# Antibody Fv design against a HicA family toxin

The target is a bacterial addiction module toxin of the HicA family: MARITPIHWRKLLKIFQAEACILVGQTGDHLELKKAGAKRRIVIPKYRDIPVFIIENNLKTAGISRKRYFELQQKV

The starting Fv, numbered sequentially along its heavy (H:) and light (L:) chains, is: VH: EVQLEESGPELVKPGASVKISCKASGYTLTKFFTNWLRQKPGQGLEWIGWVYRSLTVYNEKFKDKATLTADTSSSIVYMHLSSLTSDDNAVYFCTRGREDGGFDYWGEGTLLTVSS VL: DILMTQTPLSLPVSLGDQASISCRSSQSFDEEFESNYFEWYLQKPGQSPTLLIYKVSNRYSGVPDRFSGSGSGTDFTLKISRVEAEDLGVYYCFQQLNLTGTFGAGTKLEVK

Modelled complex:
Amino acid sequence: MARITPIHWRKLLKIFQAEACILVGQTGDHLELKKAGAKRRIVIPKYRDIPVFIIENNLKTAGISRKRYFELQQKV
Amino acid sequence: EVQLEESGPELVKPGASVKISCKASGYTLTKFFTNWLRQKPGQGLEWIGWVYRSLTVYNEKFKDKATLTADTSSSIVYMHLSSLTSDDNAVYFCTRGREDGGFDYWGEGTLLTVSS
Amino acid sequence: DILMTQTPLSLPVSLGDQASISCRSSQSFDEEFESNYFEWYLQKPGQSPTLLIYKVSNRYSGVPDRFSGSGSGTDFTLKISRVEAEDLGVYYCFQQLNLTGTFGAGTKLEVK
């Protein structure tokens, strides 16, 4: 079973944008995205290696399955 | 060796604020989460929040009580507690949170006493 | 908004007994989206808590193999196959969901 590993924030941003998440704000250290139907905003910190814990929680918020995430990771 | 050194006991008056420090040594602070917990006398553990680099997340119960900051250059994490009452009497722990889960190293705790 | 219901709150045992402690989460994890950050801690009298189990069933370094964690969905269990004197204290479950975390109320393991 494939493991989610830390990734660069630019790649994570591209993955979420490919899934209809829209950038709605930026503060000094992180980005905020919105997706229709999501209960909370998606928060992407501007890190070279985003921790898996943060990635997984964002995927759940955006309704992006692990399978779909790996598909997108190969395309972006 | 990994160590978390908390600041010493605090005795404060109601309505005051306090800033508790957690000095991290033996590891790179920015690679781990730092969590804060409290334990009232004779009671269980409560999770307050964590800080990871500049990102903070709080238990909703504590969002208006606690503010977490990290000074990565000195490897110190701070927790500021405001508007203190006797309900805030507790031991406060800082802990190192692993990316795989679990608080593997703990400070010895900071006793906070709010007295009239 | 997770509620963790830990049972029993007090567990008297004789040394050498098997012990079983349960935790129920008010919210089920969905493995399709995330890992299950569920943990068990022991707080011995007069000490800071220590990590026993992380991600449901993984023993932390140095934890004896008489400790085992299991569970899925909303129901999680810590088992101690043969209780020793150094195992006495208060056990806490902890789970993280939506970037936040919640402790159970604790189970005091004590000699009958």

All structures and shifts in binding described here come from computation, and none has been measured.

## 1. H:R53L

With H:R53L, predicted affinity is essentially unchanged, and the starting design remains the reference. In CDR-H2, leucine rests against the target's Tyr47 as arginine does, while H:Ser54 loses its hydrogen bond to the target's Asp29. This suggests that the nonpolar part of H:Arg53 matters more than its charge.

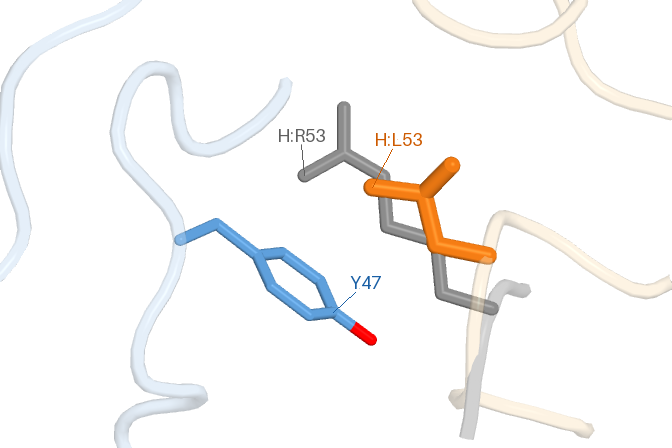
H:R53L beside Tyr47, with the old side chain in gray, the new one in orange and the target in blue. Throughout, dashed lines are the polar contacts of just the one model drawn; only those that persist from model to model count as bonds in the text.

## 2. H:L55A and L:F33L

This candidate, carrying H:L55A and L:F33L, is expected to be a much weaker binder and is dropped. In the reference, H:Leu55 touches the target's Pro45, and L:Phe33 in CDR-L1 covers Lys60 and the Gly63–Ser65 stretch. The candidate cannot be placed reliably on the target. Both changes remove hydrophobic surface, a plausible cause, though their shares are unknown.

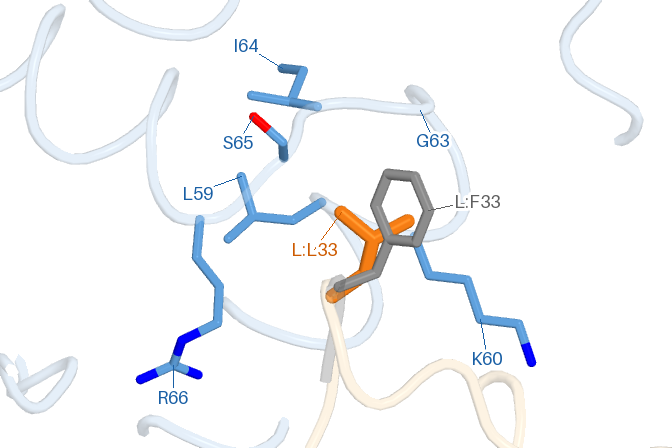
L:F33L with target residues Leu59, Lys60 and Gly63 through Arg66.

## 3. H:F33I

Predicted affinity rises with H:F33I, and this candidate becomes the reference. In CDR-H1, phenylalanine contacts the target's Pro51, Phe53 and Ile54, whereas isoleucine keeps only Phe53. The Fv settles differently: H:Tyr52 reaches Phe53, H:Leu55 reaches Ile54, and H:Ser54 trades its Asp29 hydrogen bond for a backbone-mediated one with Tyr47. H:Glu99 leaves Pro51, and L:Glu32 loses a backbone bond to Arg66. The smaller side chain may let CDR-H2 fit better against the target helix.

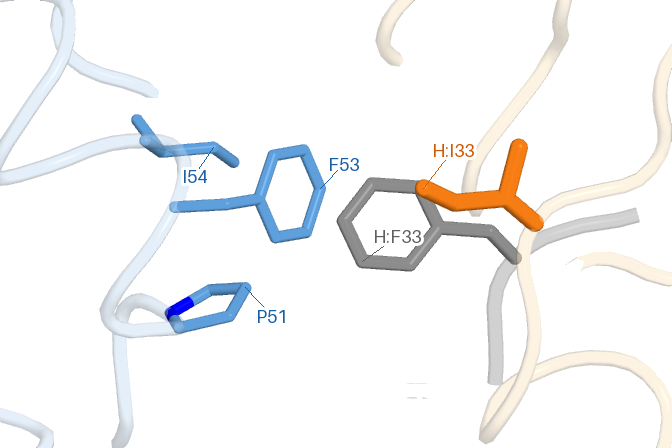
H:F33I with the target's Pro51, Phe53 and Ile54.

## 4. H:W50F and H:Y52E

The predicted effect of H:W50F with H:Y52E is strongly negative, so the reference stands. H:Trp50 lies against the target's Phe53, while H:Tyr52 spans Tyr47, Pro51, Phe53 and Ile54. No dependable binding geometry emerges for the candidate. Glutamate is the likelier culprit, since it brings a charge to a largely nonpolar patch, but the changes are not tested apart.

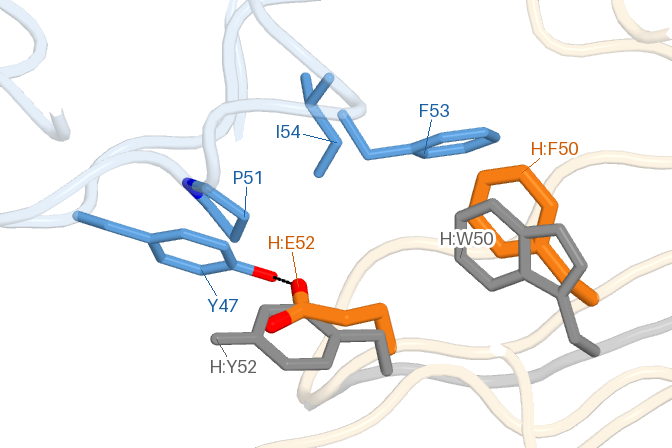
H:Y52E and H:W50F with the target's Tyr47, Pro51, Phe53 and Ile54.

## 5. H:L55F

H:L55F is computed to be unfavorable and is not kept. Phenylalanine retains leucine's contact with the target's Ile54 and its backbone hydrogen bond with Tyr47, and extends to the strand residues Val43 and Pro45. Next door, H:Ser54 loses touch with Asp29. The added contacts do not explain the result, although the ring may fit awkwardly among its present neighbors.

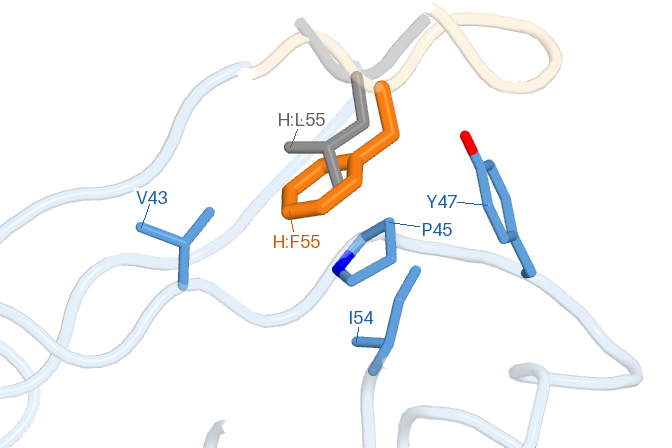
H:L55F with the target's Val43, Pro45, Tyr47 and Ile54.

## 6. H:Y52R and L:S35G

Together, H:Y52R and L:S35G make predicted affinity fall sharply, and neither is retained. The first replaces the ring on the target's nonpolar patch with a flexible, charged side chain. The second removes the hydroxyl with which L:Ser35 bonds to the target's Glu56, and may loosen a backbone that bonds to Glu56 and Lys60. The modelled complex is too uncertain to show which loss matters more.

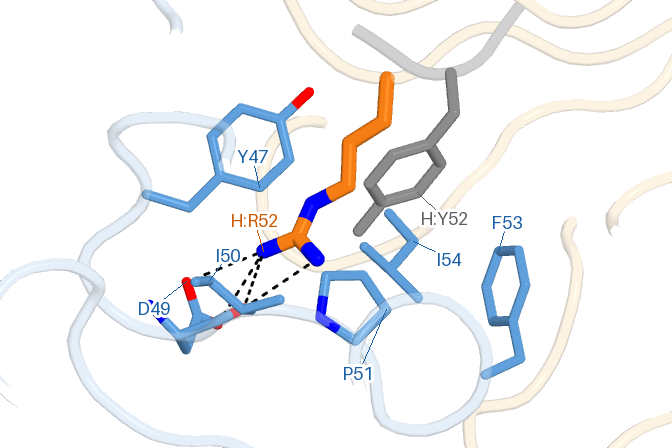
H:Y52R with the target's Tyr47, Asp49, Ile50, Pro51, Phe53 and Ile54.

## 7. H:R53I

The H:R53I candidate is expected to be a weaker binder, leaving the reference in place. Isoleucine still meets the target's Tyr47, but across the interface L:Leu97 loses a backbone hydrogen bond with Lys60. Leucine was tolerated here in the starting design, so lost charge is an unconvincing explanation. Isoleucine's branching near the backbone may suit this loop less well.

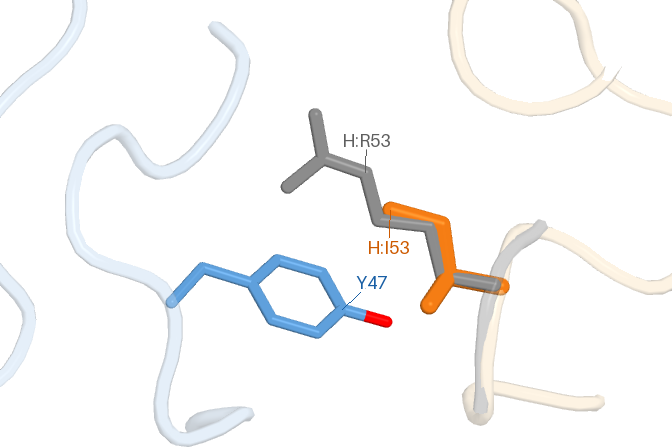
H:R53I beside the target's Tyr47.

## 8. L:F33E and L:S35L

L:F33E with L:S35L is computed to be highly unfavorable and is discarded. In the reference, L:Phe33 sits among the target's Ile4, Glu56, Leu59, Lys60 and Arg66. Glutamate finds no lasting partner, despite the basic residues there. L:Leu35 still touches Glu56 and Lys60 but forms no hydrogen bond to Glu56.

The Fv repositions, and L:Glu34 loses its links to Arg3 and Glu56. New contacts, including a salt bridge from L:Asp1 to Arg40, apparently cannot make up for the disrupted CDR-L1.

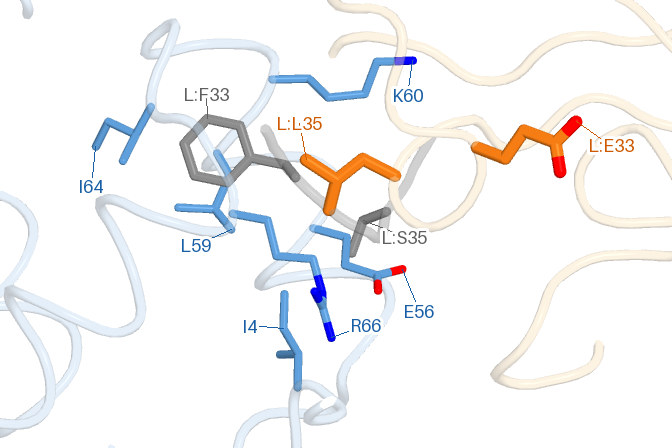
L:S35L and L:F33E with the target's Ile4, Glu56, Leu59, Lys60, Ile64 and Arg66, the old binder overlaid on the new pose.

## 9. H:R53D and L:E32M

Predicted affinity falls when H:R53D is paired with L:E32M, so the reference is unchanged. H:Asp53 stays against the target's Tyr47. L:Met32 keeps Ser65, but its hydrogen bond to Arg66 now runs between backbones and its packing there is lost. As the Fv moves, salt bridges form from H:Lys31 to Asp49 and from H:Asp100 to Arg3. However, H:Tyr52 leaves Phe53 and H:Ser54 loses contacts with Asp29 and Tyr47, which may outweigh the new charge pairs.

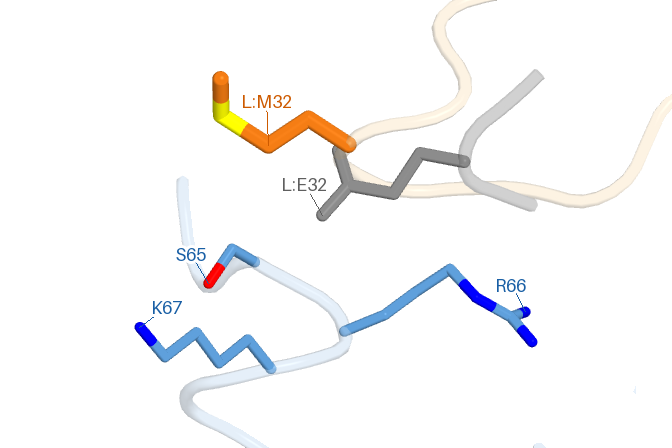
L:E32M with the target's Ser65, Arg66 and Lys67.

## 10. H:S54T and L:L99F

The predicted effect of H:S54T with L:L99F is positive, and both enter the reference. Threonine preserves serine's contact with the target's Asp29 and its hydrogen bonding with Tyr47. In CDR-L3, leucine touches Phe53 and Asn57, whereas phenylalanine lies along Ile54, Asn57 and Asn58, keeping the backbone bond to Asn57. Broader coverage of the helix is a plausible source of the gain, but neither change can be credited alone.

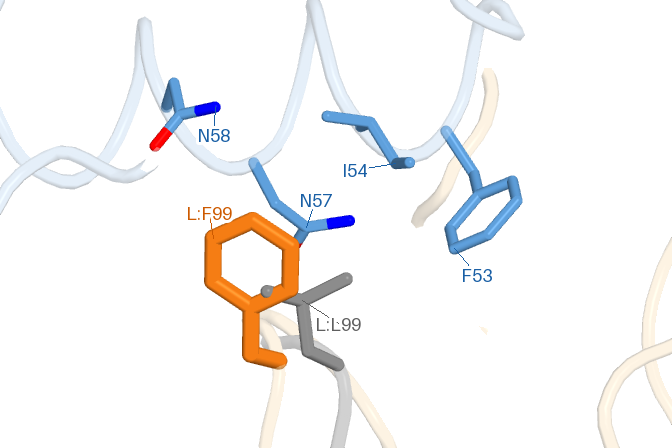
L:L99F with the target's Phe53, Ile54, Asn57 and Asn58.

## 11. L:F33L and L:S35P

A candidate with L:F33L and L:S35P is expected to bind far more weakly and is set aside. L:Leu33 touches the target's Gly63 and Ile64 instead of the site around Ile4 and Leu59. L:Pro35, lacking both a hydroxyl and a backbone NH, meets Glu56 without serine's hydrogen bonds. L:Glu32 also loses its packing against Ser65 and Arg66. The loop seems to need its original fit, which a new bond from L:Tyr37 to Glu56 does not replace.

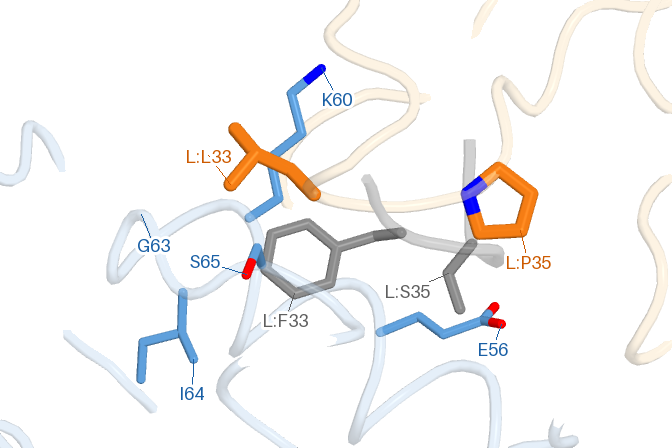
L:F33L and L:S35P with the target's Glu56, Lys60, Gly63, Ile64 and Ser65, the old binder overlaid on the new pose.

## 12. L:E34D

L:E34D has a roughly neutral predicted effect and is not adopted. The shorter aspartate keeps the backbone hydrogen bond with the target's Glu56, but loses the salt bridge to Arg3 and brings its negative charge near Glu56. Elsewhere, L:Asn98 gains a hydrogen bond to Thr61. Either that compensates, or the salt bridge contributes little.

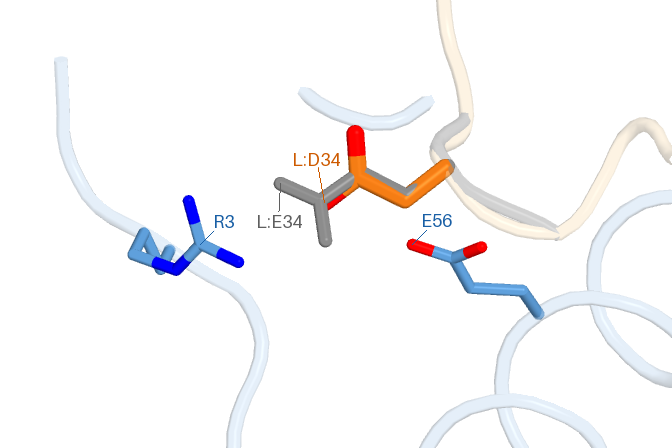
L:E34D with the target's Arg3 and Glu56.

## 13. H:Y52R and H:R53K

Predicted affinity drops steeply with H:Y52R and H:R53K, and the reference holds. H:Lys53 preserves the contact with the target's Tyr47. H:Arg52 only grazes Tyr47, Pro51, Phe53 and Ile54, and tyrosine's backbone bond with Tyr47 is gone. This points to position 52, consistent with the earlier candidates that put a charge there, although each included a second change.

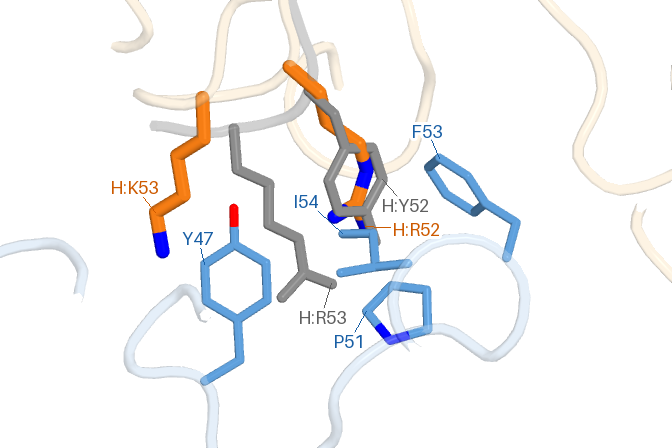
H:Y52R and H:R53K with the target's Tyr47, Pro51, Phe53 and Ile54.

## 14. L:Y37N

L:Y37N is computed to be unfavorable and is not carried forward. Tyrosine only brushes the target's Phe53, and asparagine makes no consistent contact. The losses lie elsewhere: L:Ser35 and L:Leu97 give up backbone hydrogen bonds with Lys60, and L:Glu32 leaves Ser65. L:Glu34 also approaches the similarly charged Glu56. The tyrosine may therefore help by bracing the light-chain loops.

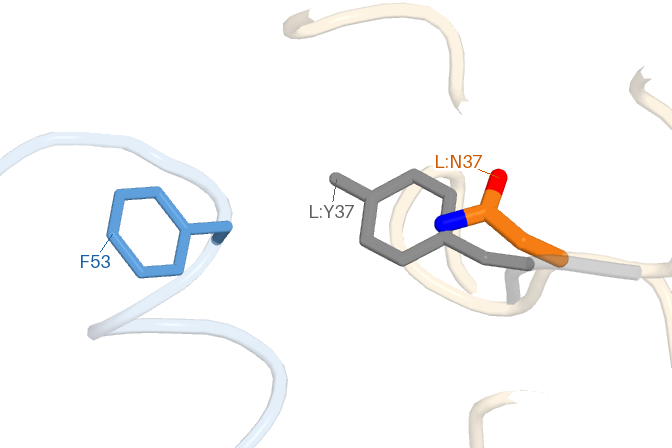
L:Y37N near the target's Phe53.

## 15. L:E34K and L:S35N

For L:E34K with L:S35N, the predicted effect is large and negative, and the reference is retained. L:Lys34 cannot pair with the target's Arg3 and hardly engages Glu56. L:Asn35 offers a side-chain hydrogen bond to Lys60 in place of serine's network with Glu56 and Lys60, while L:Leu97 loses its Lys60 bond. Since L:E34D gave up the salt bridge at little cost, the lost hydrogen bonds or the reversed charge are likelier causes.

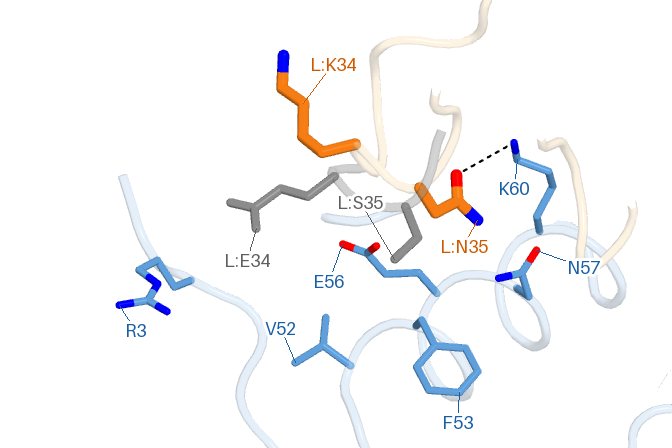
L:S35N and L:E34K with the target's Arg3, Val52, Phe53, Glu56, Asn57 and Lys60.

## 16. H:W50F and H:L55F

With H:W50F and H:L55F, the candidate is expected to be a stronger binder and becomes the reference. H:Phe50 keeps tryptophan's contact with the target's Phe53. H:Phe55 adds His30 and Pro45 to leucine's Val43 and Ile54, and makes a backbone hydrogen bond with Tyr47. H:Thr54 exchanges packing against Asp29 for hydrogen bonds with Asp29 and His30, and L:Asn98 bonds to Arg40, while H:Tyr52 leaves Ile54.

H:L55F alone was computed to be unfavorable in candidate 5. The smaller ring at position 50 may make room for it, but H:Thr54 and L:Phe99 have also arrived since then, so the cause is not isolated.

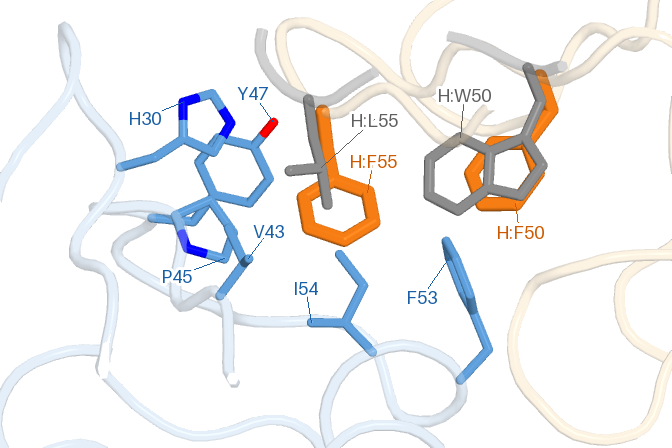
H:L55F and H:W50F with the target's His30, Val43, Pro45, Tyr47, Phe53 and Ile54.

## The resulting design

The best design overall carries H:F33I, H:W50F, H:S54T, H:L55F and L:L99F. It is expected to be a much stronger binder than the starting Fv, and its interface is modelled with confidence.

Its sequence is: VH: EVQLEESGPELVKPGASVKISCKASGYTLTKFITNWLRQKPGQGLEWIGFVYRTFTVYNEKFKDKATLTADTSSSIVYMHLSSLTSDDNAVYFCTRGREDGGFDYWGEGTLLTVSS VL: DILMTQTPLSLPVSLGDQASISCRSSQSFDEEFESNYFEWYLQKPGQSPTLLIYKVSNRYSGVPDRFSGSGSGTDFTLKISRVEAEDLGVYYCFQQLNFTGTFGAGTKLEVK

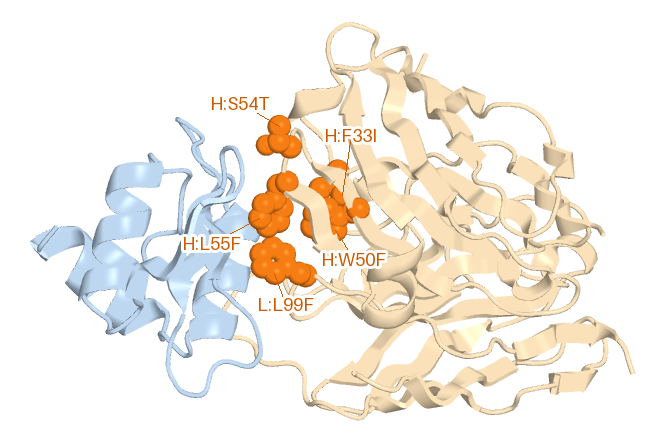
The whole final complex, with the target in pale blue, the binder in pale orange and side chains that differ from the start as orange spheres.

## What this target wants from a binder

The predictions favor hydrophobic coverage of the target's Phe53 and Ile54 and the adjoining Tyr47 and Pro51. H:Tyr52 supplies a central aromatic ring, flanked by H:Ile33, H:Phe50 and L:Phe99. Size needs balancing: isoleucine is preferred to phenylalanine at H:33, and H:Phe55, reaching His30, Val43 and Pro45, is favored only in the later setting that includes H:Phe50. A small hydroxyl side chain suits H:54, beside Asp29 and Tyr47. H:53 accommodates arginine or, in the starting design, leucine.

Around the target's Glu56 and Lys60, the predictions favor leaving CDR-L1 intact, with an aromatic L:Phe33, a small hydrogen-bonding L:Ser35 and a supporting L:Tyr37. Either acidic residue serves at L:34.

The changes to avoid are isoleucine at H:53, asparagine at L:37 and, on the evidence of paired changes only, a charge at H:52 or any of the tested replacements of L:Phe33 and L:Ser35. Extra contacts or salt bridges do not by themselves raise predicted affinity, so each change is best judged by how the whole interface settles around it.